The target was a bacterial mRNA interferase.

Target sequence: MKNDNLPKRGDIWLTNFDPTIGAEIRKIRPAIIISSDGIGRLPIKLIAPITDWKNYFNNDSWHIKIEPDLENNLSKVSTVDLLQIRGMDLQRLVKKIGVCSSEVMDKISAGIALLVEYEG

Starting binder: SRAELRAFAQRLADRLIALALEEGHSRQQARMLAGQAVRQIDRRPGATRRTARKTYRRFVYYIRVLRPDN

Modelled complex:
Amino acid sequence: MKNDNLPKRGDIWLTNFDPTIGAEIRKIRPAIIISSDGIGRLPIKLIAPITDWKNYFNNDSWHIKIEPDLENNLSKVSTVDLLQIRGMDLQRLVKKIGVCSSEVMDKISAGIALLVEYEG
Amino acid sequence: SRAELRAFAQRLADRLIALALEEGHSRQQARMLAGQAVRQIDRRPGATRRTARKTYRRFVYYIRVLRPDN
């Protein structure tokens, strides 16, 4: 189907983060699309990168643990890094890897709400 | 009464800390979550026990959805 290749919220794509500056995430890495599909056909998506899990992340709300499953196709226990959220042009999206579970997407949304101090 | 609302907010914060610890959050994380809840209650114009309870319920949701796995 044509729309299976259209990037959607919850998709995991290999994403080119270069060029970057300073502490910004670099290279080609998996990332989760977190922006609403309702924004329309703008060539920009809000994404969060996926990096390796580190044991010292265990006690914060902005490093969301994600474990491999049949739908996400990750190879190892990983981290969704909410401090590295970016708006990115679709041209940076290289290849769809899989889809994030609704449970993890809920954790991501809650983590973002805490990070920005959303007041309901 | 401002003093009564402040006391109420502190009781809610204590309950949030207890819940967060029960759900497996670290002591540091539990205090951070409860602290943010109190700050949100405190800075809301026209805060009441009703609005404080709404904030409390939202933080109960955060605590449960973000609980550490395993």
């Amino acid at each position: 189907m044509k729309n299976d290749n259209l990037p959607k919220r919850g998709d995991i794509w290999l994403t080119n983060f270069d060029p970057t500056i300073g502490a910004e995430i670099r290279k080609i890495r998996p990332a989760i699309i977190i922006s609403s599909d309702g924004i329309g056909r703008l060539p920009i998506k809000l994404i969060a990168p996926i990096t390796d899990w580190k044991n010292y992340f265990n006690n914060d709300s902005w490093h969301i643990k994600i474990e491999p499953d049949l739908e996400n196709n990750l190879s190892k226990v990983s981290t969704v890094d909410l401090l590295q959220i970016r708006g990115m042009d679709l041209q940076r999206l290289v290849k769809k890897i899989g889809v994030c579970s609704s449970e993890v997407m809920d954790k991501i949304s809650a983590g973002i709400a805490l990070l920005v101090e959303y007041e309901g | 009464s401002r003093a009564e609302l402040r006391a109420f907010a502190q009781r809610l914060a204590d309950r949030l800390i207890a819940l967060a610890l029960e759900e497996g959050h670290s002591r540091q994380q539990a205090r951070m979550l409860a602290g943010q809840a109190v700050r949100q209650i405190d800075r809301r114009p026209g805060a009441t026990r009703r609005t404080a309870r709404k904030t409390y319920r939202r933080f109960v949701y955060y605590i449960r959805v973000l609980r550490p796995d395993n």

Structures and outcomes alike were computed rather than measured, with binding judged from each predicted interface.

The first step combined Gln29Met and Leu33Tyr in the binder's helix 2, and it ranked higher than the starting design. Gln29 had lain against target Asn59 and Asp60 and hydrogen-bonded to Ser61, whereas methionine met Asp60 and Trp62. Tyr33 kept leucine's contact with target Leu114 and took over the bond to Ser61. The pair plausibly added nonpolar contact without leaving the serine unpartnered, though neither mutation was tested alone. This design became the template, the basis for further mutations.

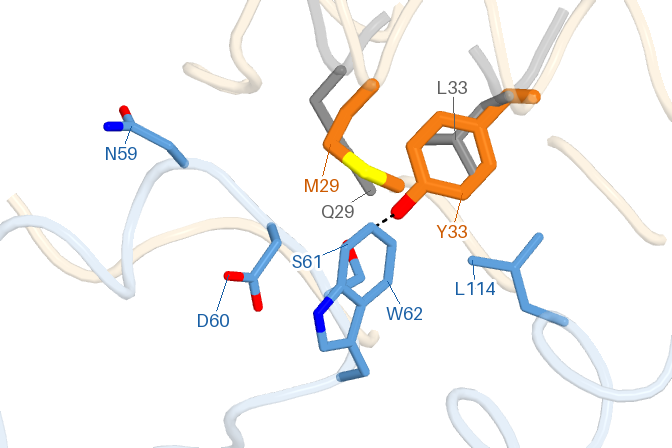
Gln29Met and Leu33Tyr with target Asn59, Asp60, Ser61, Trp62 and Leu114, showing old side chains in gray, new ones in orange and target residues in blue. Only one of the repeated predictions is pictured each time, with dashes for its possible hydrogen bonds; the discussion ignores those that don't recur across predictions.

Gln40His in helix 2 with Arg58Tyr in helix 3 ranked far lower. Both original residues had hydrogen-bonded to the backbone of target Tyr118 and touched Glu119, and Arg58 also reached Gly120. The variant could not be placed reliably on the target. Rigid rings may be poor substitutes for flexible hydrogen-bond donors along this acidic tail.

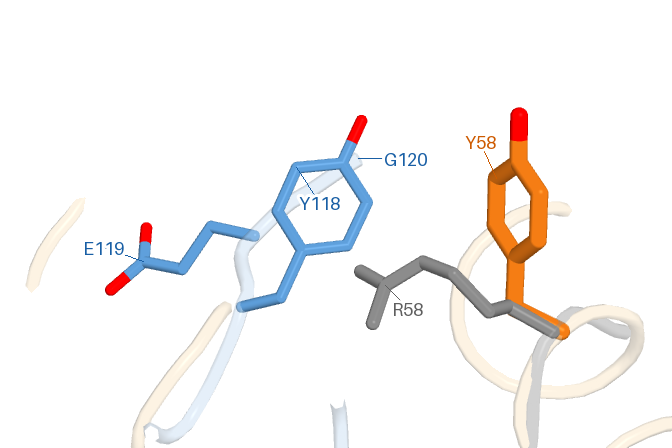
Arg58Tyr laid onto the earlier design's pose, with target Tyr118, Glu119 and Gly120.

Next came Tyr62Ile and Leu66Tyr in helix 3, which also ranked far below the template. Binder Tyr62 had covered target Ala110 and Ala113, while Leu66 sat among Ser61, Lys107, Ala110 and Gly111. No dependable complex emerged. Such small target residues let a helix approach closely, so moving the bulky ring from one position to the other may have spoiled the fit.

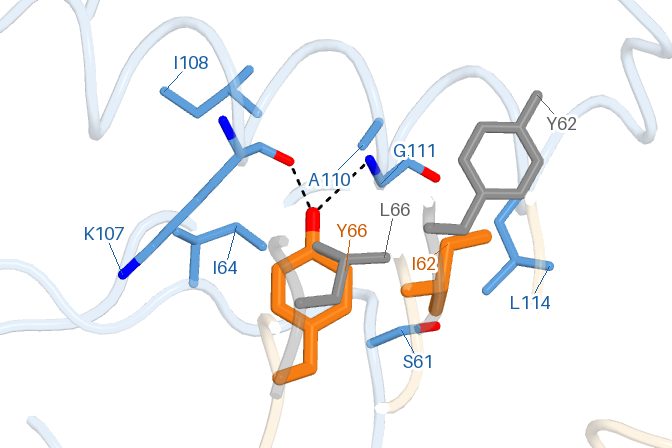
Leu66Tyr and Tyr62Ile with target Ser61, Lys107, Ala110, Gly111 and Leu114.

Pairing Tyr62Arg with Pro68Ala, in the binder's terminal loop, gave a much lower rank. The tyrosine had rested on target Ala110 and Ala113, and the proline on Asn58. The variant's position was too uncertain to read new contacts. A charged group seemed ill suited to the alanine surface, but the loop mutation could also have contributed.

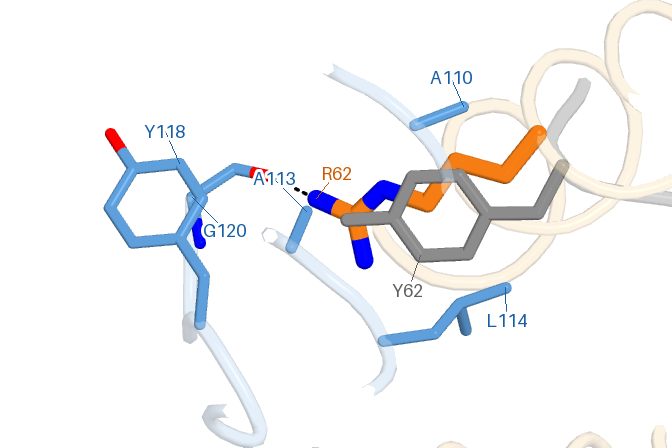
Tyr62Arg with target Ala110, Ala113, Leu114 and Tyr118.

Arg43Leu, alone in helix 2, ranked lower. Arginine had formed a salt bridge with target Glu119, whereas leucine found no lasting partner, and binder Arg58 lost its contact with the same glutamate. The target's acidic end appeared to favor a long, positively charged side chain here.

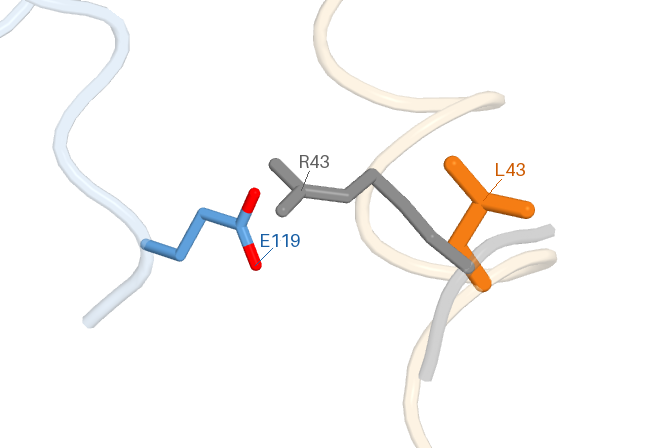
Arg43Leu with target Glu119.

With Pro68Lys, the design ranked higher. Lysine preserved proline's contact with target Asn58 and added a hydrogen bond to the backbone of Asp60. Proline has no donor to offer, so the new bond was a likely source of the gain, despite lost contacts from binder Leu66 to target Gly111 and from binder Asp69 to target Lys65. Lys68 joined the template.

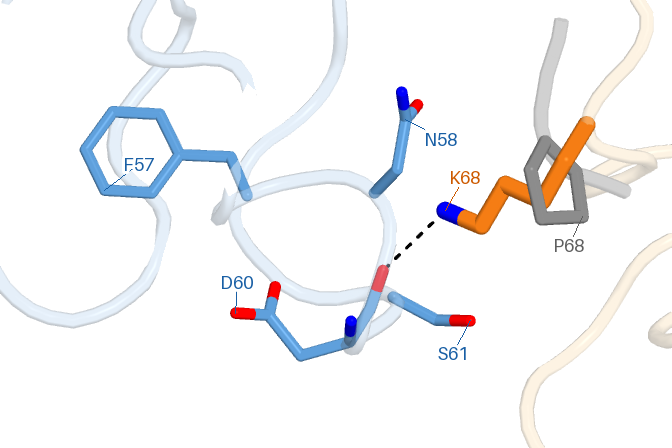
Pro68Lys with target Phe57, Asn58, Asp60 and Ser61.

The helix 2 mutations Tyr33Phe and Gln36His together lowered the rank. Phenylalanine still met target Leu114 but lacked the hydroxyl that had bonded to Ser61. Gln36 had hydrogen-bonded to the Leu114 backbone and touched Glu117, while histidine only grazed Leu114. Binder Met29 and Met32 also left target Trp62. Either missing bond, or this shift in packing, could have accounted for the drop.

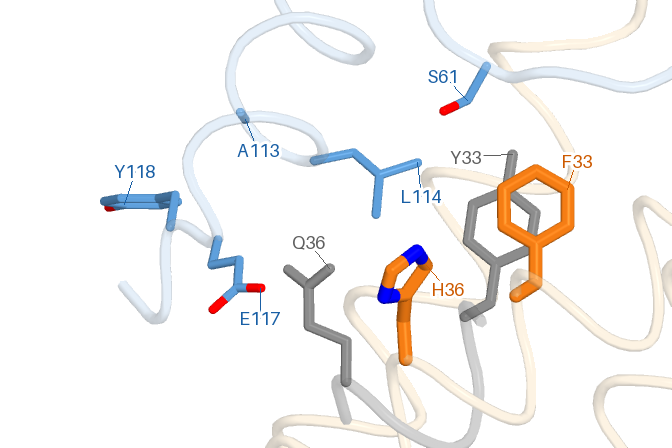
Gln36His and Tyr33Phe with target Ser61, Leu114 and Glu117.

Met32Phe left the rank about level. This helix 2 methionine had touched target Trp62, and the ring reached both Trp62 and Leu114. Elsewhere, binder Met29 gained target Ser61 while binder Val65 lost Asp106. The hydrophobic patch evidently accepted an aromatic group without clear benefit, and the template kept its methionine.

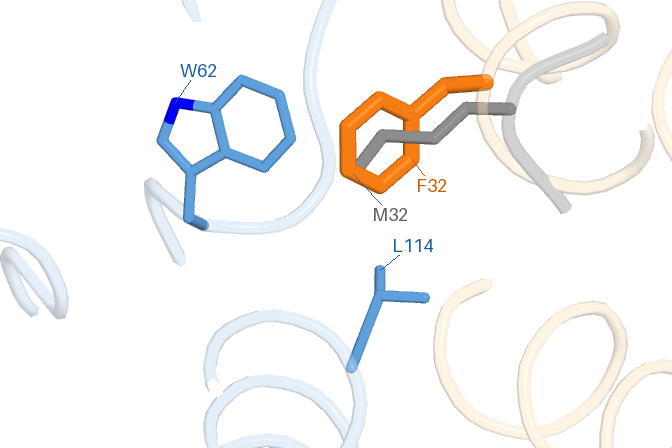
Met32Phe with target Trp62 and Leu114.

A step joining Tyr61Trp, Tyr62Arg and Lys68Ala ranked far lower. Binder Tyr61, in helix 3, had only brushed target Asp106, but Tyr62 had covered Ala110 and Ala113, and Lys68 had touched Asn58 and bonded to the Asp60 backbone. The prediction settled on no trustworthy arrangement. Giving up both the ring at 62 and the loop lysine may have been costly, though the separate effects were unresolved.

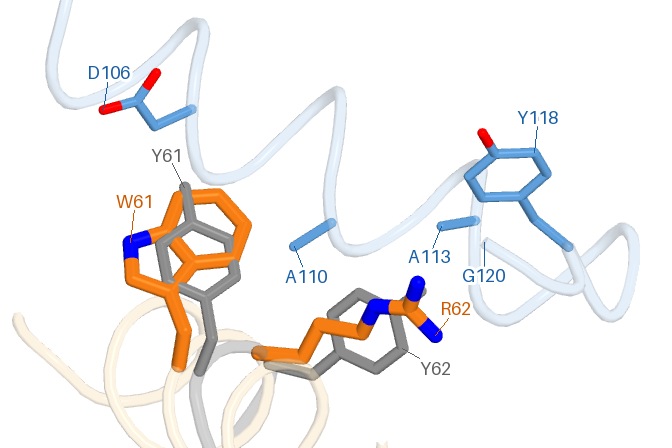
Tyr62Arg and Tyr61Trp with target Asp106, Ala110 and Ala113.

Arg39Gln in helix 2, combined with Tyr62Arg, likewise fell far below the template. Neutral glutamine lost the salt bridge to target Glu117 and hardly reached it. Arg62 lay against target Ala110 and Leu114 instead of Ala110 and Ala113, and binder Arg58 shifted its backbone bond from target Tyr118 to Gly120. All three variants with Arg62 had ranked far lower, which suggested a poor match to this nonpolar surface, although each carried other mutations.

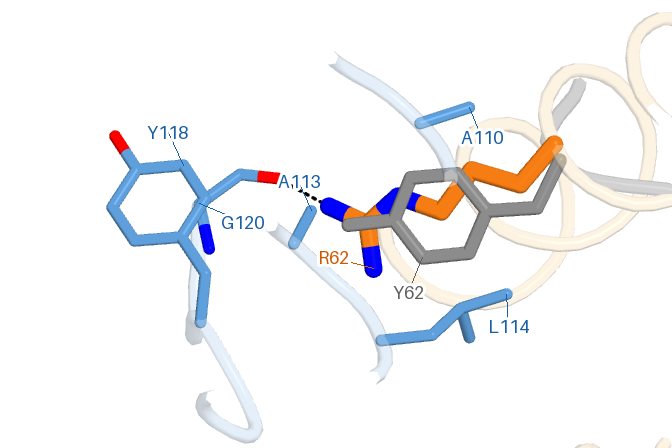
Tyr62Arg with target Ala110, Ala113, Leu114, Tyr118 and Gly120.

The rank dropped sharply with Arg39Tyr, Leu66Ile and Lys68His. In the template, these positions had supplied the salt bridge to target Glu117, packing against Ser61, Lys107 and Ala110, and the bond to the Asp60 backbone, respectively. The variant's placement was unreliable, so its contacts could not explain the result. Chemically, it had shed positive charge beside acidic target residues and changed the shape of a packing side chain.

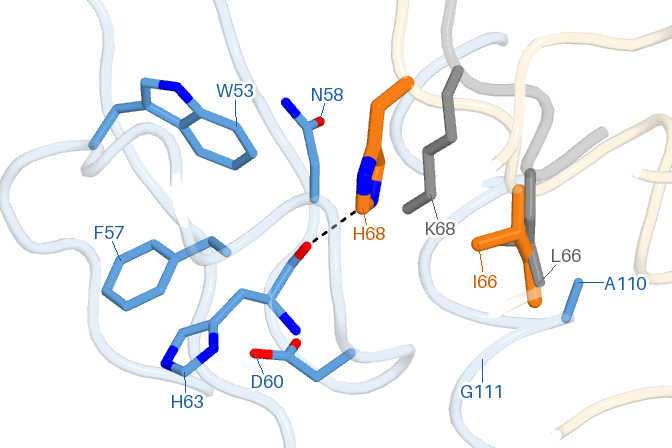
Leu66Ile and Lys68His with target Asn58, Asp60, Ala110 and Gly111.

Leu66Ile by itself was enough to rank far lower. Isoleucine kept target Ser61 and Ala110 but lost Lys107. The disturbance spread, as binder Tyr33 and Lys68 lost their hydrogen bonds and Met32 left target Trp62. Isoleucine is the same size as leucine but branches nearer the backbone, which may have changed how the whole binder sat. This mutation could also have explained much of the preceding step's drop.

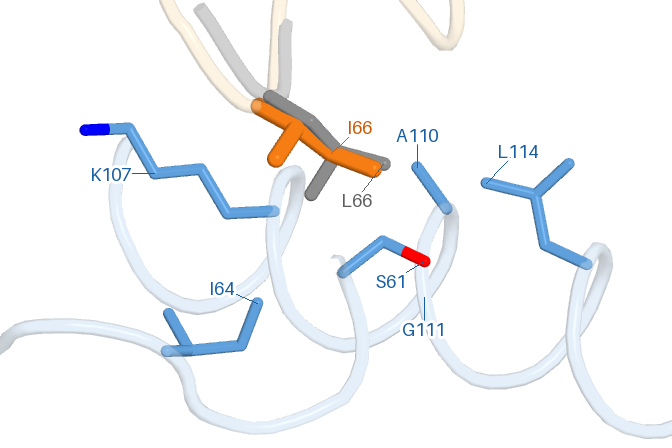
Leu66Ile with target Ser61, Lys107, Ala110, Gly111 and Leu114.

Removing a hydroxyl through Tyr61Phe ranked lower. The binder's tyrosine had made only marginal contact with target Asp106, and phenylalanine made none that persisted. Farther away, binder Gln36 lost its bond to the target Leu114 backbone, while Val65 gained Ala110. The local contacts did little to explain the result, so the effect may have been indirect.

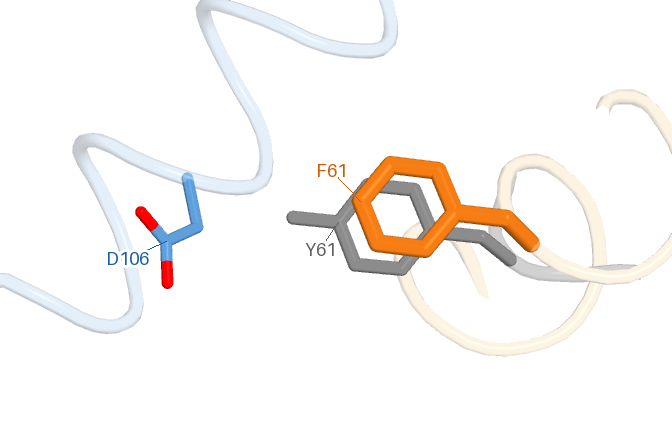
Tyr61Phe with target Asp106.

Met29Gln, Tyr33Ile and Thr55Val together ranked below the template. Gln29 recovered its original hydrogen bond to target Ser61 but gave up methionine's contact with Trp62, which binder Met32 also lost. Ile33 scarcely reached target Ser61 or Leu114. Position 55, in helix 3, had no regular target contact with either residue. Bonding to the serine thus seemed insufficient when the surrounding hydrophobic packing thinned.

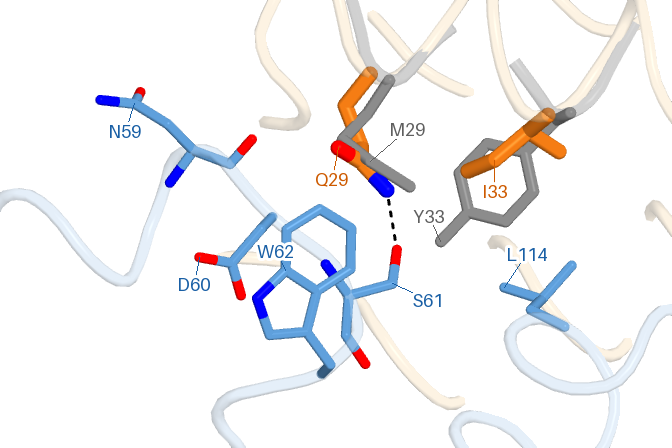
Met29Gln and Tyr33Ile with target Asp60, Ser61, Trp62 and Leu114.

Glu23Asn, Ser26Pro and Met32Phe in combination ranked higher. Position 23, in helix 1, made no sustained target contact before or after. In the following loop, proline replaced serine's bond to the target Asn59 backbone with packing against that residue, and Phe32 again spanned target Trp62 and Leu114. Since Met32Phe alone had changed little, the gain probably required at least one of the other mutations, perhaps through a stiffer loop or less negative charge. All three entered the template.

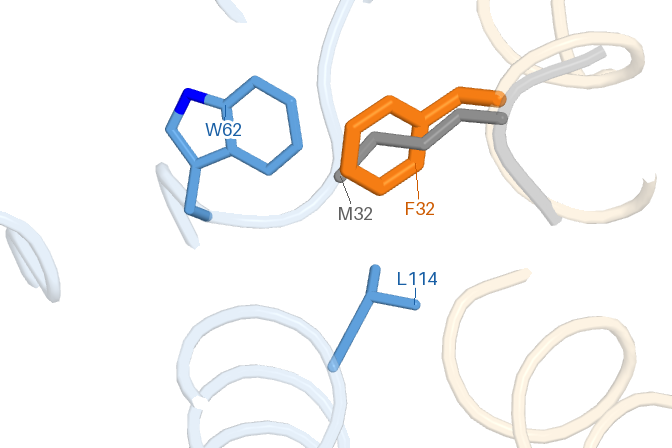
Met32Phe with target Trp62 and Leu114.

Shortening the binder's loop residue through Lys68Ser lowered the rank. The hydrogen bond to the target Asp60 backbone disappeared, and serine made only glancing contact with Asn58. Together with the earlier gain over proline, this suggested that lysine's reach, and possibly its charge, mattered more than polarity alone.

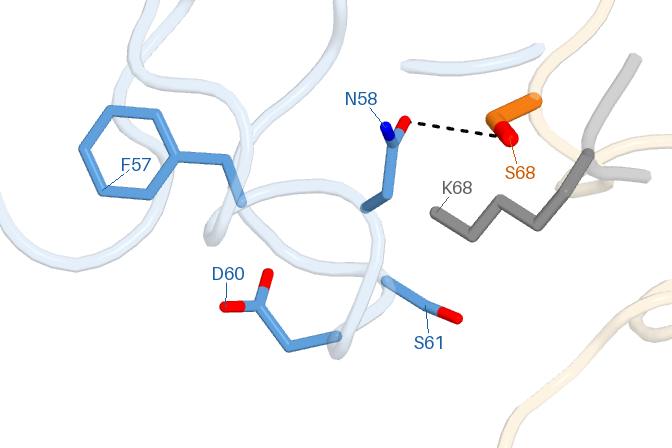
Lys68Ser with target Phe57, Asn58, Asp60 and Ser61.

Tyr33Phe with Gln36Leu also ranked lower. The ring stayed on target Leu114 and leucine still touched Glu117, but the hydrogen bonds to Ser61 and the Leu114 backbone were gone. Along helix 2, binder Arg39 lost its salt bridge to target Glu117, and Gln40 lost its bond to the Tyr118 backbone. Nonpolar contact apparently could not replace this polar network, though the two mutations were not separated.

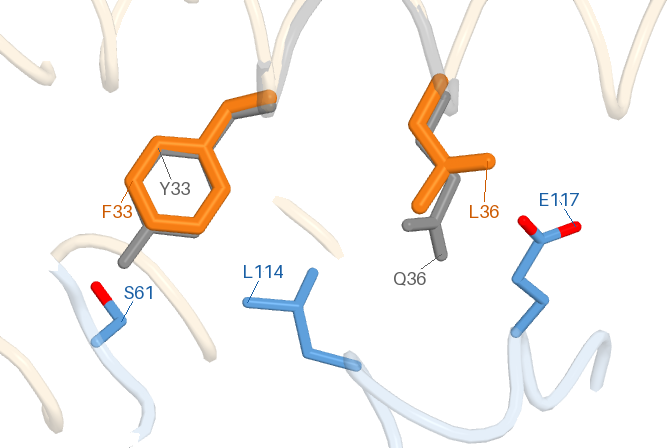
Gln36Leu and Tyr33Phe with target Ser61, Leu114 and Glu117.

Tyr33Met with Tyr62Trp ranked far lower. Methionine retained target Leu114 but lost the bond to Ser61, and binder Phe32 slipped off Leu114. Tryptophan kept the tyrosine's contacts with target Ala110, Ala113 and Leu114 and extended to Tyr118, so broader contact did not ensure a higher rank. The larger ring may have crowded the interface, but the contacts did not clearly explain so large a fall.

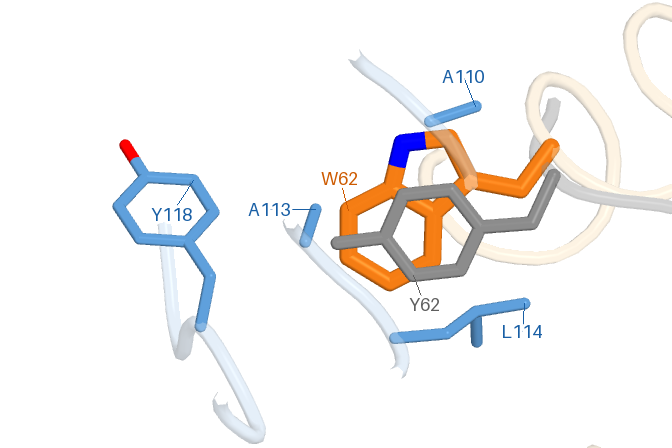
Tyr62Trp with target Ala110, Ala113, Leu114 and Tyr118.

The best design carried Glu23Asn, Ser26Pro, Gln29Met, Met32Phe, Leu33Tyr and Pro68Lys. It ranked far higher than the start, and its interface was predicted with confidence.

Best binder: SRAELRAFAQRLADRLIALALENGHPRQMARFYAGQAVRQIDRRPGATRRTARKTYRRFVYYIRVLRKDN

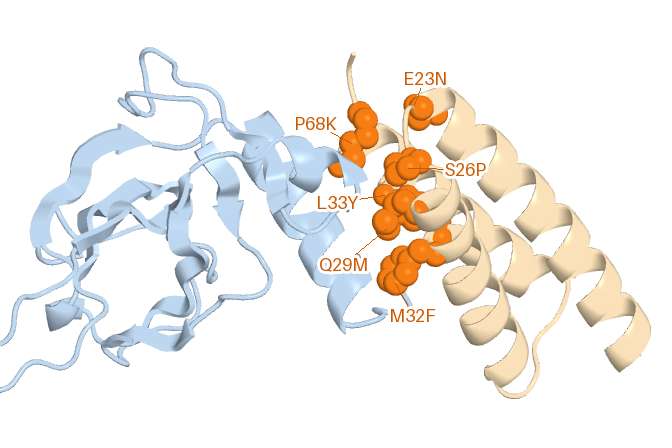
The final complex, with the target in pale blue, the binder in pale orange and side chains that differ from the start as orange spheres.

The predictions favored a hydrophobic center with polar anchors on either side. Target Trp62 and Leu114 suited methionine at binder position 29, methionine or phenylalanine at 32, and tyrosine at 33, which could both pack and bond to target Ser61. The target surface around Ala110 favored binder Tyr62 and Leu66, with the clearest evidence for leucine over isoleucine. Along the target's acidic tail, the preferred binder residues were arginines at 39 and 43 for the glutamates, and Gln36, Gln40 and Arg58 for backbone hydrogen bonds. The target's Asn59 and Asp60 were met by binder Pro26 and Lys68, the lysine having the firmer support.

The changes to avoid for predicted binding were isoleucine at 66, leucine in place of Arg43, a shortened side chain at 68 and loss of the Tyr61 hydroxyl, each of which ranked lower on its own. Replacing Tyr33, Gln36, Arg39, Gln40, Arg58 or Tyr62 in the template also accompanied lower ranks, but always alongside other mutations, so the case for keeping each was less certain.